Side-chain replacements in a nanobody against ribosomal protein bL21

The target is large ribosomal subunit protein bL21, represented by this sequence: MYAVIQSGGKQHRVVEGETLKVELLKAETGSTITFDDVLMVVSGESVQIGAPVVAGAKVTAEVVGHGRHDKIRIIKMRRRKHYRKQQGHRQWFTELKITGISG

The starting binder is a nanobody (VHH): EVQVVESGGGLVQPGGSLRLSCAASGFDPGFDPGPMGWYRQAPGNQHERVAIIVEGGITNYPDSVKGRFTISRDNAKNTGYLQMNSLKSEDTAVYYCATAFFDRWGVFLIYWGQGTQVTVSS

The two are predicted to dock like this:
């Protein structure tokens, strides 16, 4: 059983009991959040497809923590100072543990 | 680069049958296969989903085509099919295949073909 949720401009497969990283959310570590933007729910007996969301479907998650992705490495053979400005751009993420899929 | 190519469209009489094919290639072999679906668009209308099949073989159809259309897939060939029976004039549309994958981080990636025309007319 899995669902697909919309978060941070991306769609993510979520499975109860698994963790994933999404675009940074304003939520405290240890808190529970609920996603209402559930695009699809796939179970062992059925598939529900949203138009654009599956009505009544919710995904619950616990915030495990927040972090920052490593910057994209510039190929080392290009060691110009110009690349230092590009190296400063890093995306923050929130790590979630999926606690439930309903709908 | 991922390529999705539909084929099998054409002109057919009402009550007739047609089989569409959707071939996917050029995807990263490390991606997990996701759902595959068929959508259609008639002039002046929005895209309408007509069939979806998930990796476990479970299907879903809207009432407008249920009992007439059958989606299937051949995972060994990365090819999906839409068998369309008892065709009606209202089935006239451009039919698009959507093939989905999950990358190594679980991101849902959807690729669309360019469409194949189906015309149901006397």
């Amino acid at each position: 059983m899995y669902a697909v949720i919309q978060s941070g401009g991306k769609q993510h497969r979520v499975v109860e009991g698994e963790t994933l990283k999404v675009e940074l959310l304003k939520a405290e570590t240890g808190s529970t959040i609920t996603f209402d933007d559930v695009l699809m729910v796939v179970s062992g007996e059925s598939v529900q497809i949203g138009a654009p969301v599956v009505a009544g479907a919710k995904v619950t998650a616990e915030v495990v923590g927040h972090g920052r992705h490593d910057k994209i490495r510039i190929i080392k053979m290009r060691r110009r100072k110009h690349y230092r400005k590009q190296q400063g751009h890093r995306q923050w993420f929130t790590e979630l543990k999926i606690t439930g899929i309903s709908g | 680069e991922v390529q999705v190519v539909e084929s099998g469209g054409g002109l057919v009489q009402p009550g007739g049958s047609l089989r569409l094919s959707c071939a996917a290639s050029g995807f990263d072999p490390g991606f997990d296969p996701g759902p595959m679906g068929w959508y259609r668009q008639a002039p002046g209308n929005q895209h309408e989903r007509v069939a979806i099949i998930v990796e476990g073989g479970i299907t879903n159809y809207p009432d407008s085509v249920k009992g007439r259309f059958t989606i299937s897939r051949d995972n060994a060939k990365n090819t999906g099919y839409l068998q369309m029976n008892s065709l009606k004039s209202e089935d006239t549309a451009v039919y698009y295949c959507a093939t989905a994958f999950f990358d190594r981080w679980g991101v849902f990636l959807i690729y669309w073909g360019q469409g194949t025309q189906v015309t149901v007319s006397s």

Residues are numbered sequentially along each chain, not by an antibody scheme. All structures and binding outcomes here come from computation, and none has been measured.

The site consists mostly of target strands. The binder's CDR3 loop forms backbone hydrogen bonds with target Gln11 and Arg13 and covers target Tyr2, Val4 and Met40. CDR1 also reaches target Arg13 and Met40, while CDR2 lies along the target from Val42 to Ile49, including a loop at Gly44 and Glu45. Each mutant is made from, and compared with, the working design: the best so far, initially the starting binder.

1. With I52N and N60W, the nanobody is predicted to bind far worse. In the starting CDR2, Ile52 rests against target Ile49, and Asn60 hydrogen-bonds to the backbone of target Val47. The mutant cannot be placed reliably on the target. A polar group facing a hydrocarbon and a bulky ring replacing a small amide are both plausible costs, and neither replacement is kept.

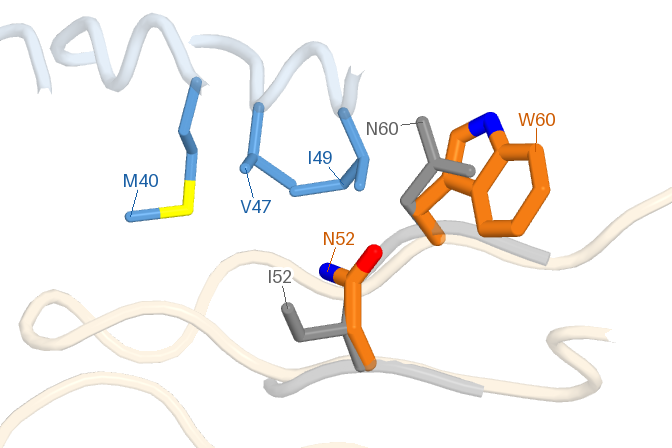
I52N and N60W laid onto the earlier pose, with old side chains gray, new ones orange, and target Met40, Val47 and Ile49 blue. Dashes in these pictures mark polar contacts in a single prediction; a bond that most other predictions lack is treated as absent in the text.

2. The mutant carrying P35Y and G106N is also predicted to bind far worse. Binder Pro35, in CDR1, sits on target Met40, and Gly106, in CDR3, shares a backbone hydrogen bond with target Arg13. Both replacements add bulk and change backbone flexibility, but without a trustworthy model of the complex their effects cannot be separated. The starting binder stays.

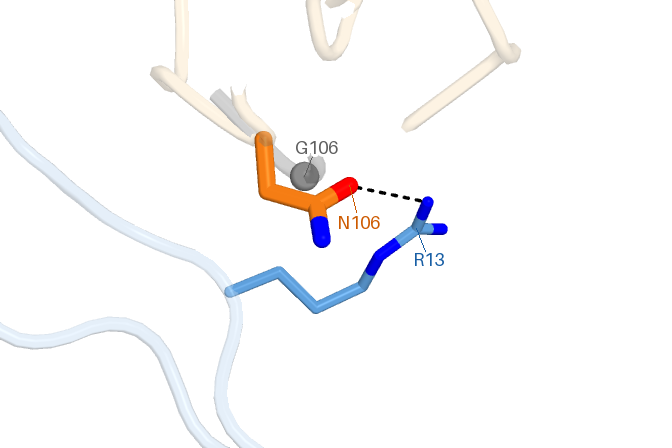
G106N beside target Arg13.

3. Combining I58A with F108Y gives a mutant predicted to bind better. In CDR2, Ala58 still touches target Glu45 and Ser46 but gives up the isoleucine's contact with target Gly44. In CDR3, Tyr108 preserves the phenylalanine's packing on target Val4, Gln11 and Met40, and its backbone bond with Gln11. Less bulk beside the target loop may help, as may a more polar ring edge. This mutant becomes the working design.

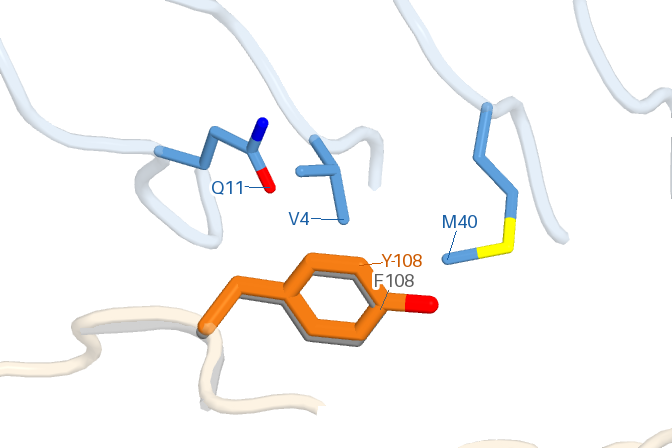
F108Y with target Val4, Gln11 and Met40.

4. After P35Y and Y108L, the nanobody is predicted to bind worse. Binder Tyr35 keeps the proline's contact with target Met40, reaches target Val47 and hydrogen-bonds to target Tyr2. Binder Leu108 lies against target Val4, Leu39 and Met40; its backbone bonds to target Gln11, but the ring's packing there is gone. The whole binder shifts: its Tyr39 and Ala98 meet target Ile49, and its Ile52 moves from there to target Val47. Binder Asp32 loses its salt bridge to target Arg13, and binder Val54 leaves target Val42. The new contacts apparently do not repay these losses, and the pair is dropped.

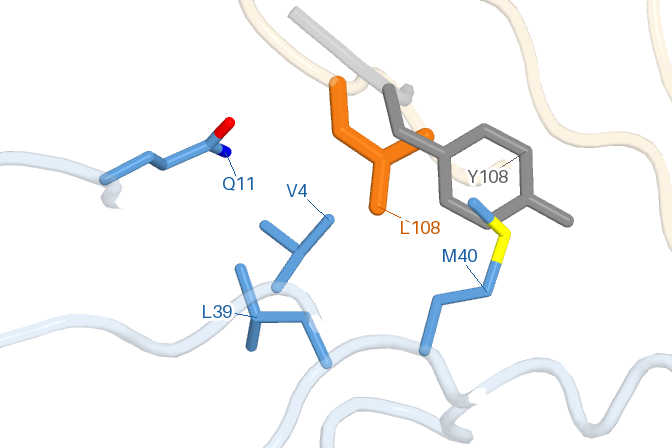
Y108L with target Val4, Gln11, Leu39 and Met40, the old binder laid onto the new pose.

5. D32E together with Y108L is predicted to make binding far worse. The first replacement lengthens the CDR1 acid that pairs with target Arg13, and the second removes the ring spanning target Val4, Gln11 and Met40. No dependable bound arrangement emerges. Both leucine mutants have fared poorly, which suggests that a broad, flat side chain suits binder position 108. The working design stands.

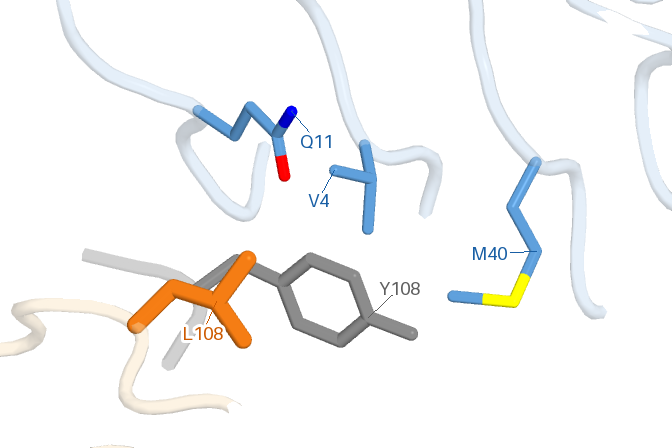
Y108L laid onto the earlier pose, near target Val4, Gln11 and Met40.

6. The D32Y and F102K mutant is predicted to bind far worse. In the working design, Asp32 offers target Arg13 a negative charge, while Phe102 in CDR3 lies against target Tyr2, Val4 and Arg13. The mutant's contacts are uncertain, but it removes the acid and puts a positive charge near the arginine, which is probably unfavorable. It is discarded.

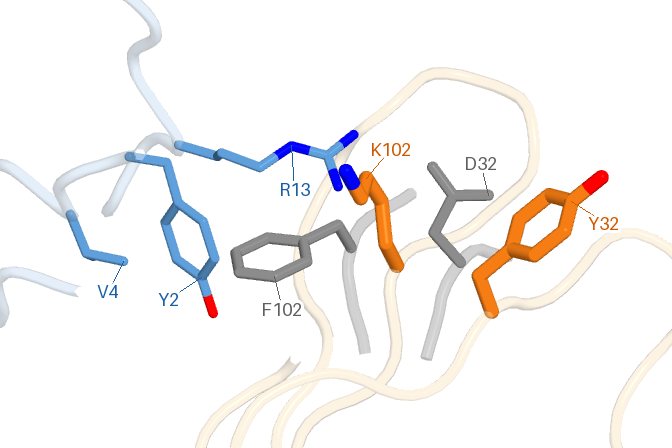
F102K and D32Y laid onto the earlier pose, with target Tyr2, Val4 and Arg13.

7. For P35M with V54N, predicted binding is far worse. Binder Pro35 covers target Met40, and Val54 in CDR2 nestles against target Val42 and Val47. An amide would find no hydrogen-bonding partner in those valine side chains, and methionine lacks proline's rigidity. Either could explain why the mutant has no clear placement. Neither is retained.

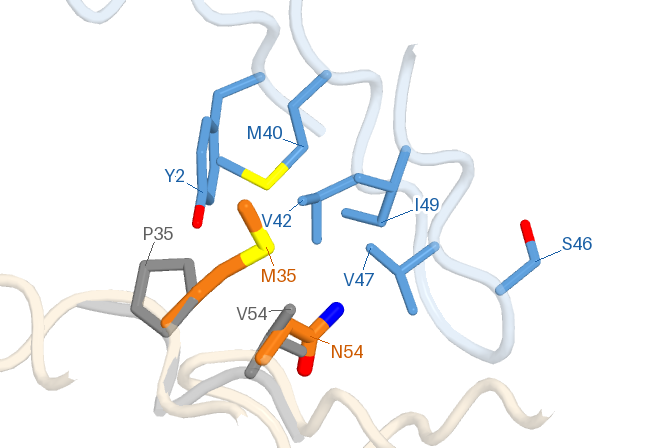
P35M and V54N laid onto the earlier pose, near target Tyr2, Met40, Val42 and Val47.

8. With T59I and G106N, the nanobody is predicted to bind better. Binder position 59, in CDR2, only grazes target Val47 before and after. Binder Asn106 keeps the glycine's backbone bond with target Arg13 and adds hydrogen bonding and packing to that residue. This is the likelier source of the gain, though it is not isolated, and it points to P35Y as the trouble in mutant 2. Both replacements enter the working design.

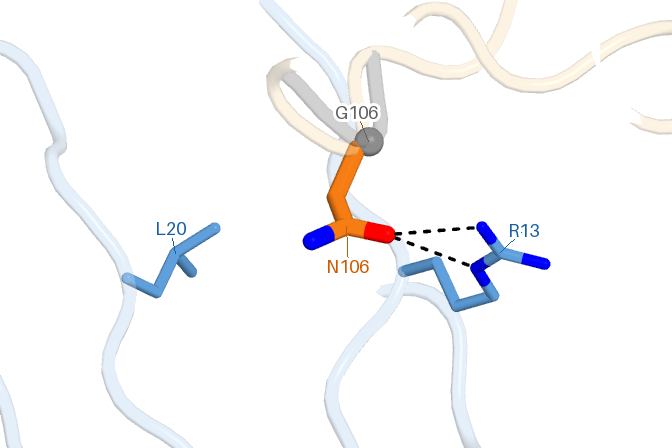
G106N with target Arg13 and Leu20.

9. P35A and I59L yield a mutant predicted to bind far worse. No convincing complex is obtained. Because binder Ile59 hardly meets target Val47 and leucine is chemically similar, suspicion falls on the loss of binder Pro35, whose ring may both fit target Met40 and brace CDR1. The working design is unchanged.

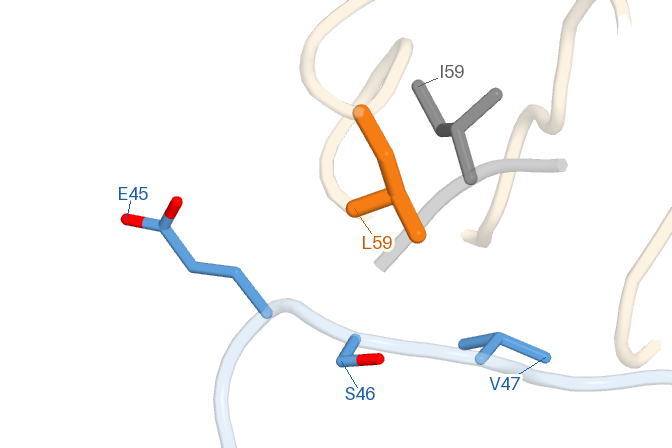
I59L near target Glu45, Ser46 and Val47.

10. The mutant bearing W105D and I110V, both in CDR3, is predicted to bind better. Asp105, like the tryptophan before it, merely brushes target His12 and Leu20, and neither residue at binder position 110 makes a lasting target contact. The contacts do not explain the gain. Both replacements are carried forward.

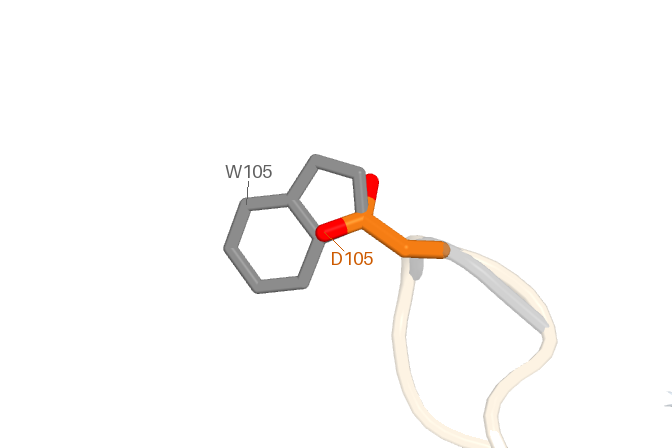
W105D, with no target residue near enough to be drawn.

11. Pairing D32E with A58V leads to worse predicted binding. Binder Glu32 preserves the salt bridge to target Arg13, and binder Val58 touches target Glu45, Ser46 and Val47, as the alanine now does in the working design. With the partners unchanged, the contacts offer no explanation, although the larger side chains may fit less comfortably. The pair is set aside.

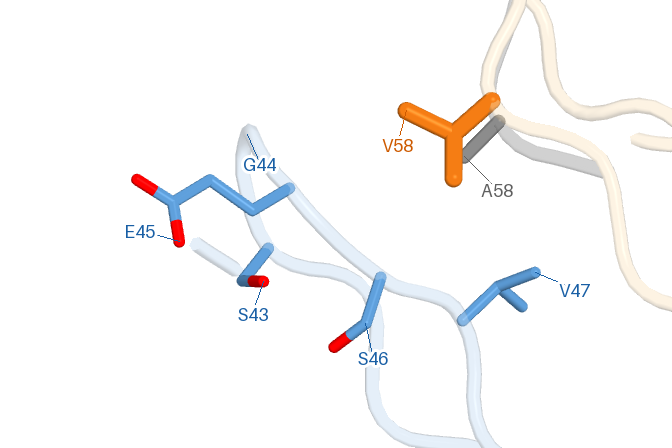
A58V beside target Ser43 through Val47.

12. Given A58Y and I59W, the nanobody is predicted to bind worse. Binder Tyr58 hydrogen-bonds to the backbone of target Gly44 and leans on Gly44 and Glu45, but loses the alanine's contacts with target Ser46 and Val47. Binder Trp59, like isoleucine, only skims target Val47. A new hydrogen bond is thus no guarantee of improvement, and the working design stays.

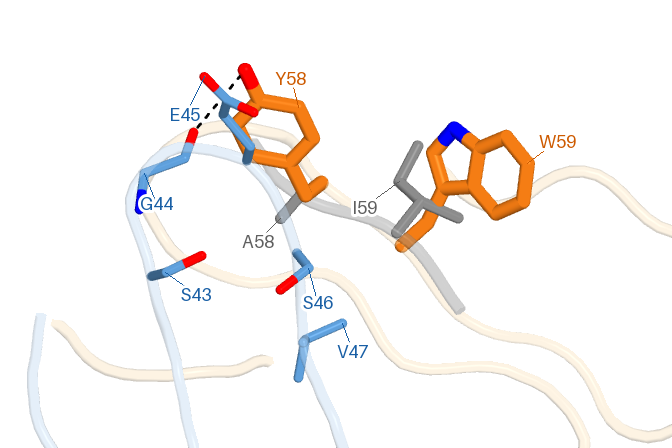
A58Y and I59W beside target Ser43 through Val47.

13. The P35W and N106W mutant is predicted to bind far worse. Large rings replace the proline on target Met40 and the amide at target Arg13, and the binder no longer settles into a credible position. Crowding at either site, or loss of the asparagine's added hydrogen bond, could be responsible. Neither replacement is kept.

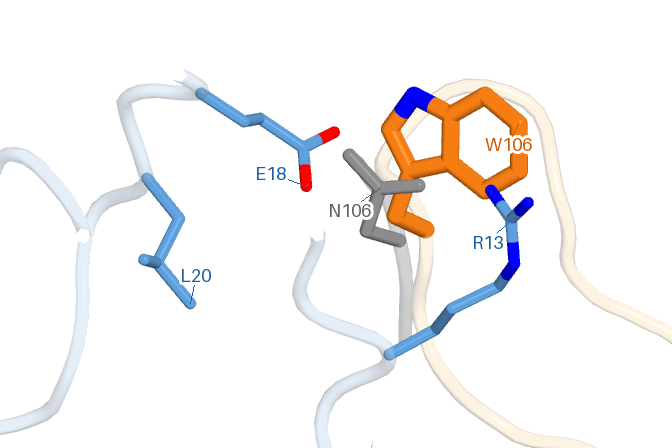
N106W with target Arg13, Glu18 and Leu20.

14. Introducing I52M and E55Q in CDR2 gives a mutant predicted to bind far worse. In the working design, Ile52 meets target Ile49, and Glu55 both hydrogen-bonds to and rests on target Tyr2. The replacements look mild, yet the bound structure becomes uncertain. Isoleucine's branched shape or glutamate's strength as a hydrogen-bond acceptor may matter. Both original residues remain.

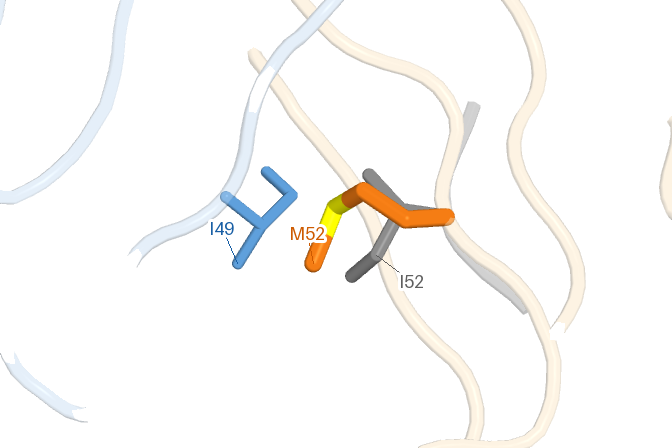
I52M laid onto the earlier pose, next to target Ile49.

15. With A58I and I59W, binding is predicted to be worse. Binder Ile58 touches target Gly44 instead of Glu45 while retaining Ser46 and Val47, and binder Trp59 stays marginal. Elsewhere, framework Arg49 of the binder loses contact with target Ile49, and binder Asn60 loses its bond to the backbone of target Val47. The added bulk may unseat neighboring residues. The mutant is dropped.

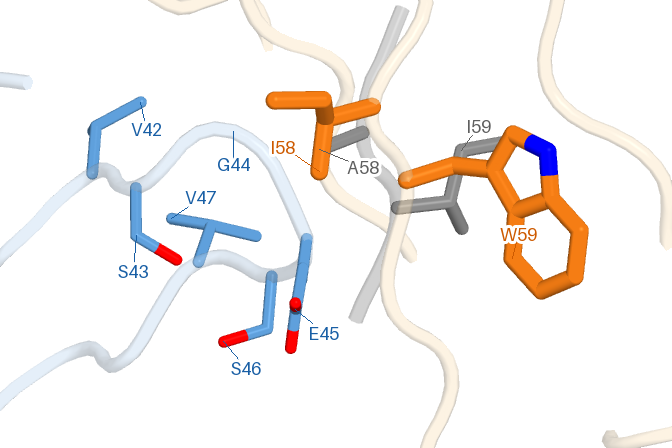
A58I and I59W along target Val42 through Val47.

16. A mutant with P35Y and A58V is predicted to bind far worse. It enlarges the binder residues facing target Met40 and target Glu45 to Val47, and its own contacts cannot be assigned with confidence. A58V accompanies a smaller loss in mutant 11, so replacing the proline probably contributes much of this one. The working design holds.

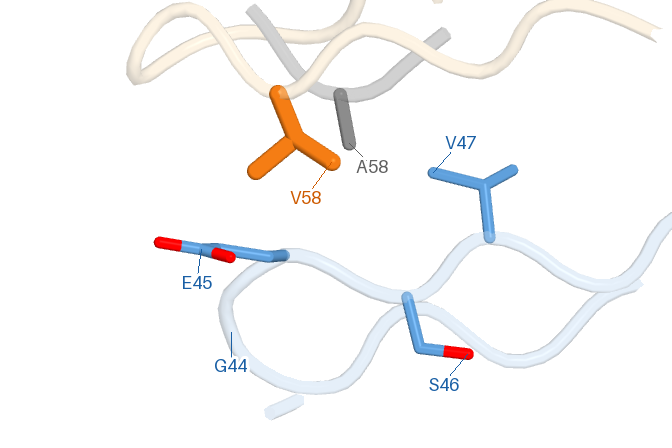
A58V near target Gly44, Glu45, Ser46 and Val47.

17. After F102V and Y108N, the nanobody is predicted to bind far worse. The two CDR3 rings share target Val4 and between them cover target Tyr2, Gln11, Arg13 and Met40. Valine and asparagine are probably too small to span this surface, and modelling finds no reliable fit. Both rings stay in the working design.

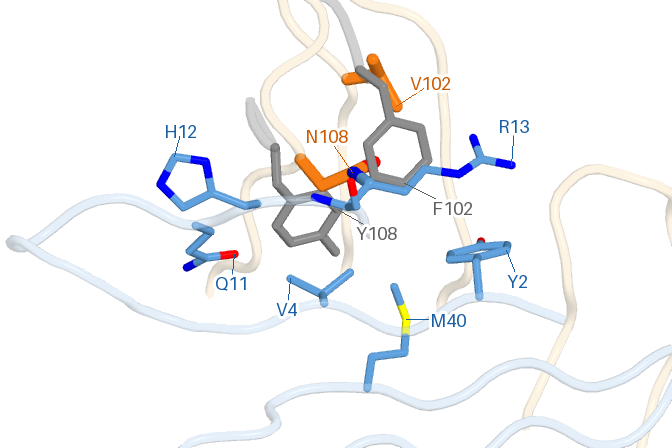
Y108N and F102V laid onto the earlier pose, with target Tyr2, Val4, Gln11, Arg13 and Met40.

18. D32S and Y108R produce a mutant predicted to bind worse. Binder Ser32 hydrogen-bonds to target Arg13 in place of the salt bridge. Binder Arg108 keeps the backbone bond and packing with target Gln11 and adds a hydrogen bond to it, but no longer covers target Val4 or Met40. The new polar contacts seem a poor exchange for charge pairing and nonpolar burial, and the mutant is not adopted.

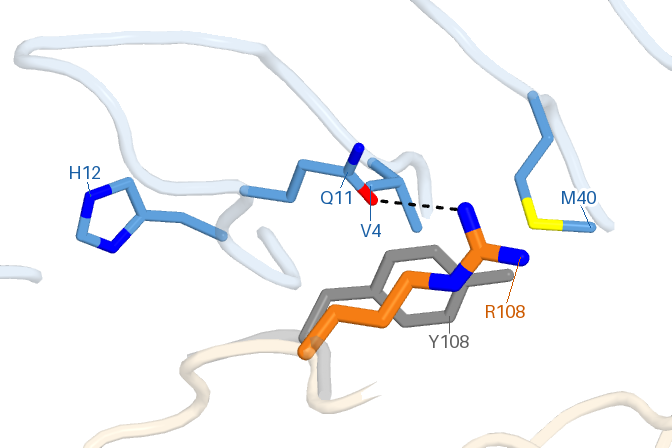
Y108R with target Val4, Gln11, His12 and Met40.

The best design overall is mutant 10, which carries I58A, T59I, W105D, G106N, F108Y and I110V. It is predicted to bind far better than the starting binder, and its interface is modelled with confidence.

Its sequence is: EVQVVESGGGLVQPGGSLRLSCAASGFDPGFDPGPMGWYRQAPGNQHERVAIIVEGGAINYPDSVKGRFTISRDNAKNTGYLQMNSLKSEDTAVYYCATAFFDRDNVYLVYWGQGTQVTVSS

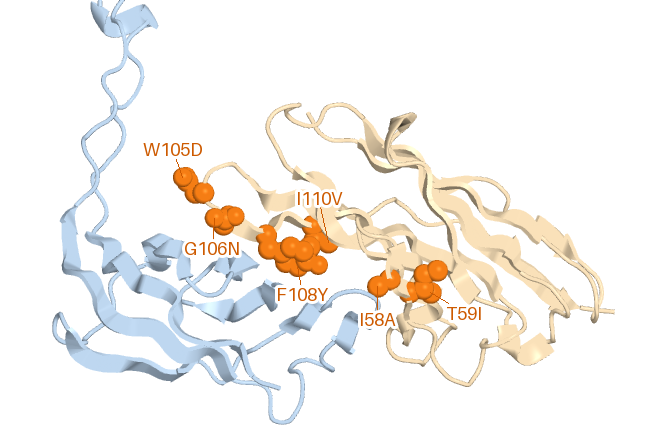
The whole final complex, with the target pale blue, the binder pale orange, and side chains that differ from the start as orange spheres.

Because replacements come in pairs, preferences at single positions are inferences. The predictions favor a CDR3 that bonds backbone to backbone with target Gln11 and Arg13 and lays aromatic rings, Phe102 and Tyr108, over target Tyr2, Val4 and Met40, with binder Val107 against target Lys10. Target Arg13 appears best served by a short acid at binder position 32 and an asparagine at 106, and target Met40 by proline at binder position 35.

In CDR2, the predictions favor branched nonpolar residues at 52 and 54 against target Val42, Val47 and Ile49, glutamate at 55 for target Tyr2, a small residue at 58, and asparagine at 60 for the backbone of target Val47. Binder Ile59, Asp105 and Val110 accompany gains but have no clear role in the interface. The changes to avoid are replacing the binder's Pro35, removing its rings at 102 and 108 or its charge at 32, putting polar groups on the target's nonpolar patch, and adding bulk at binder position 58 beside the target loop.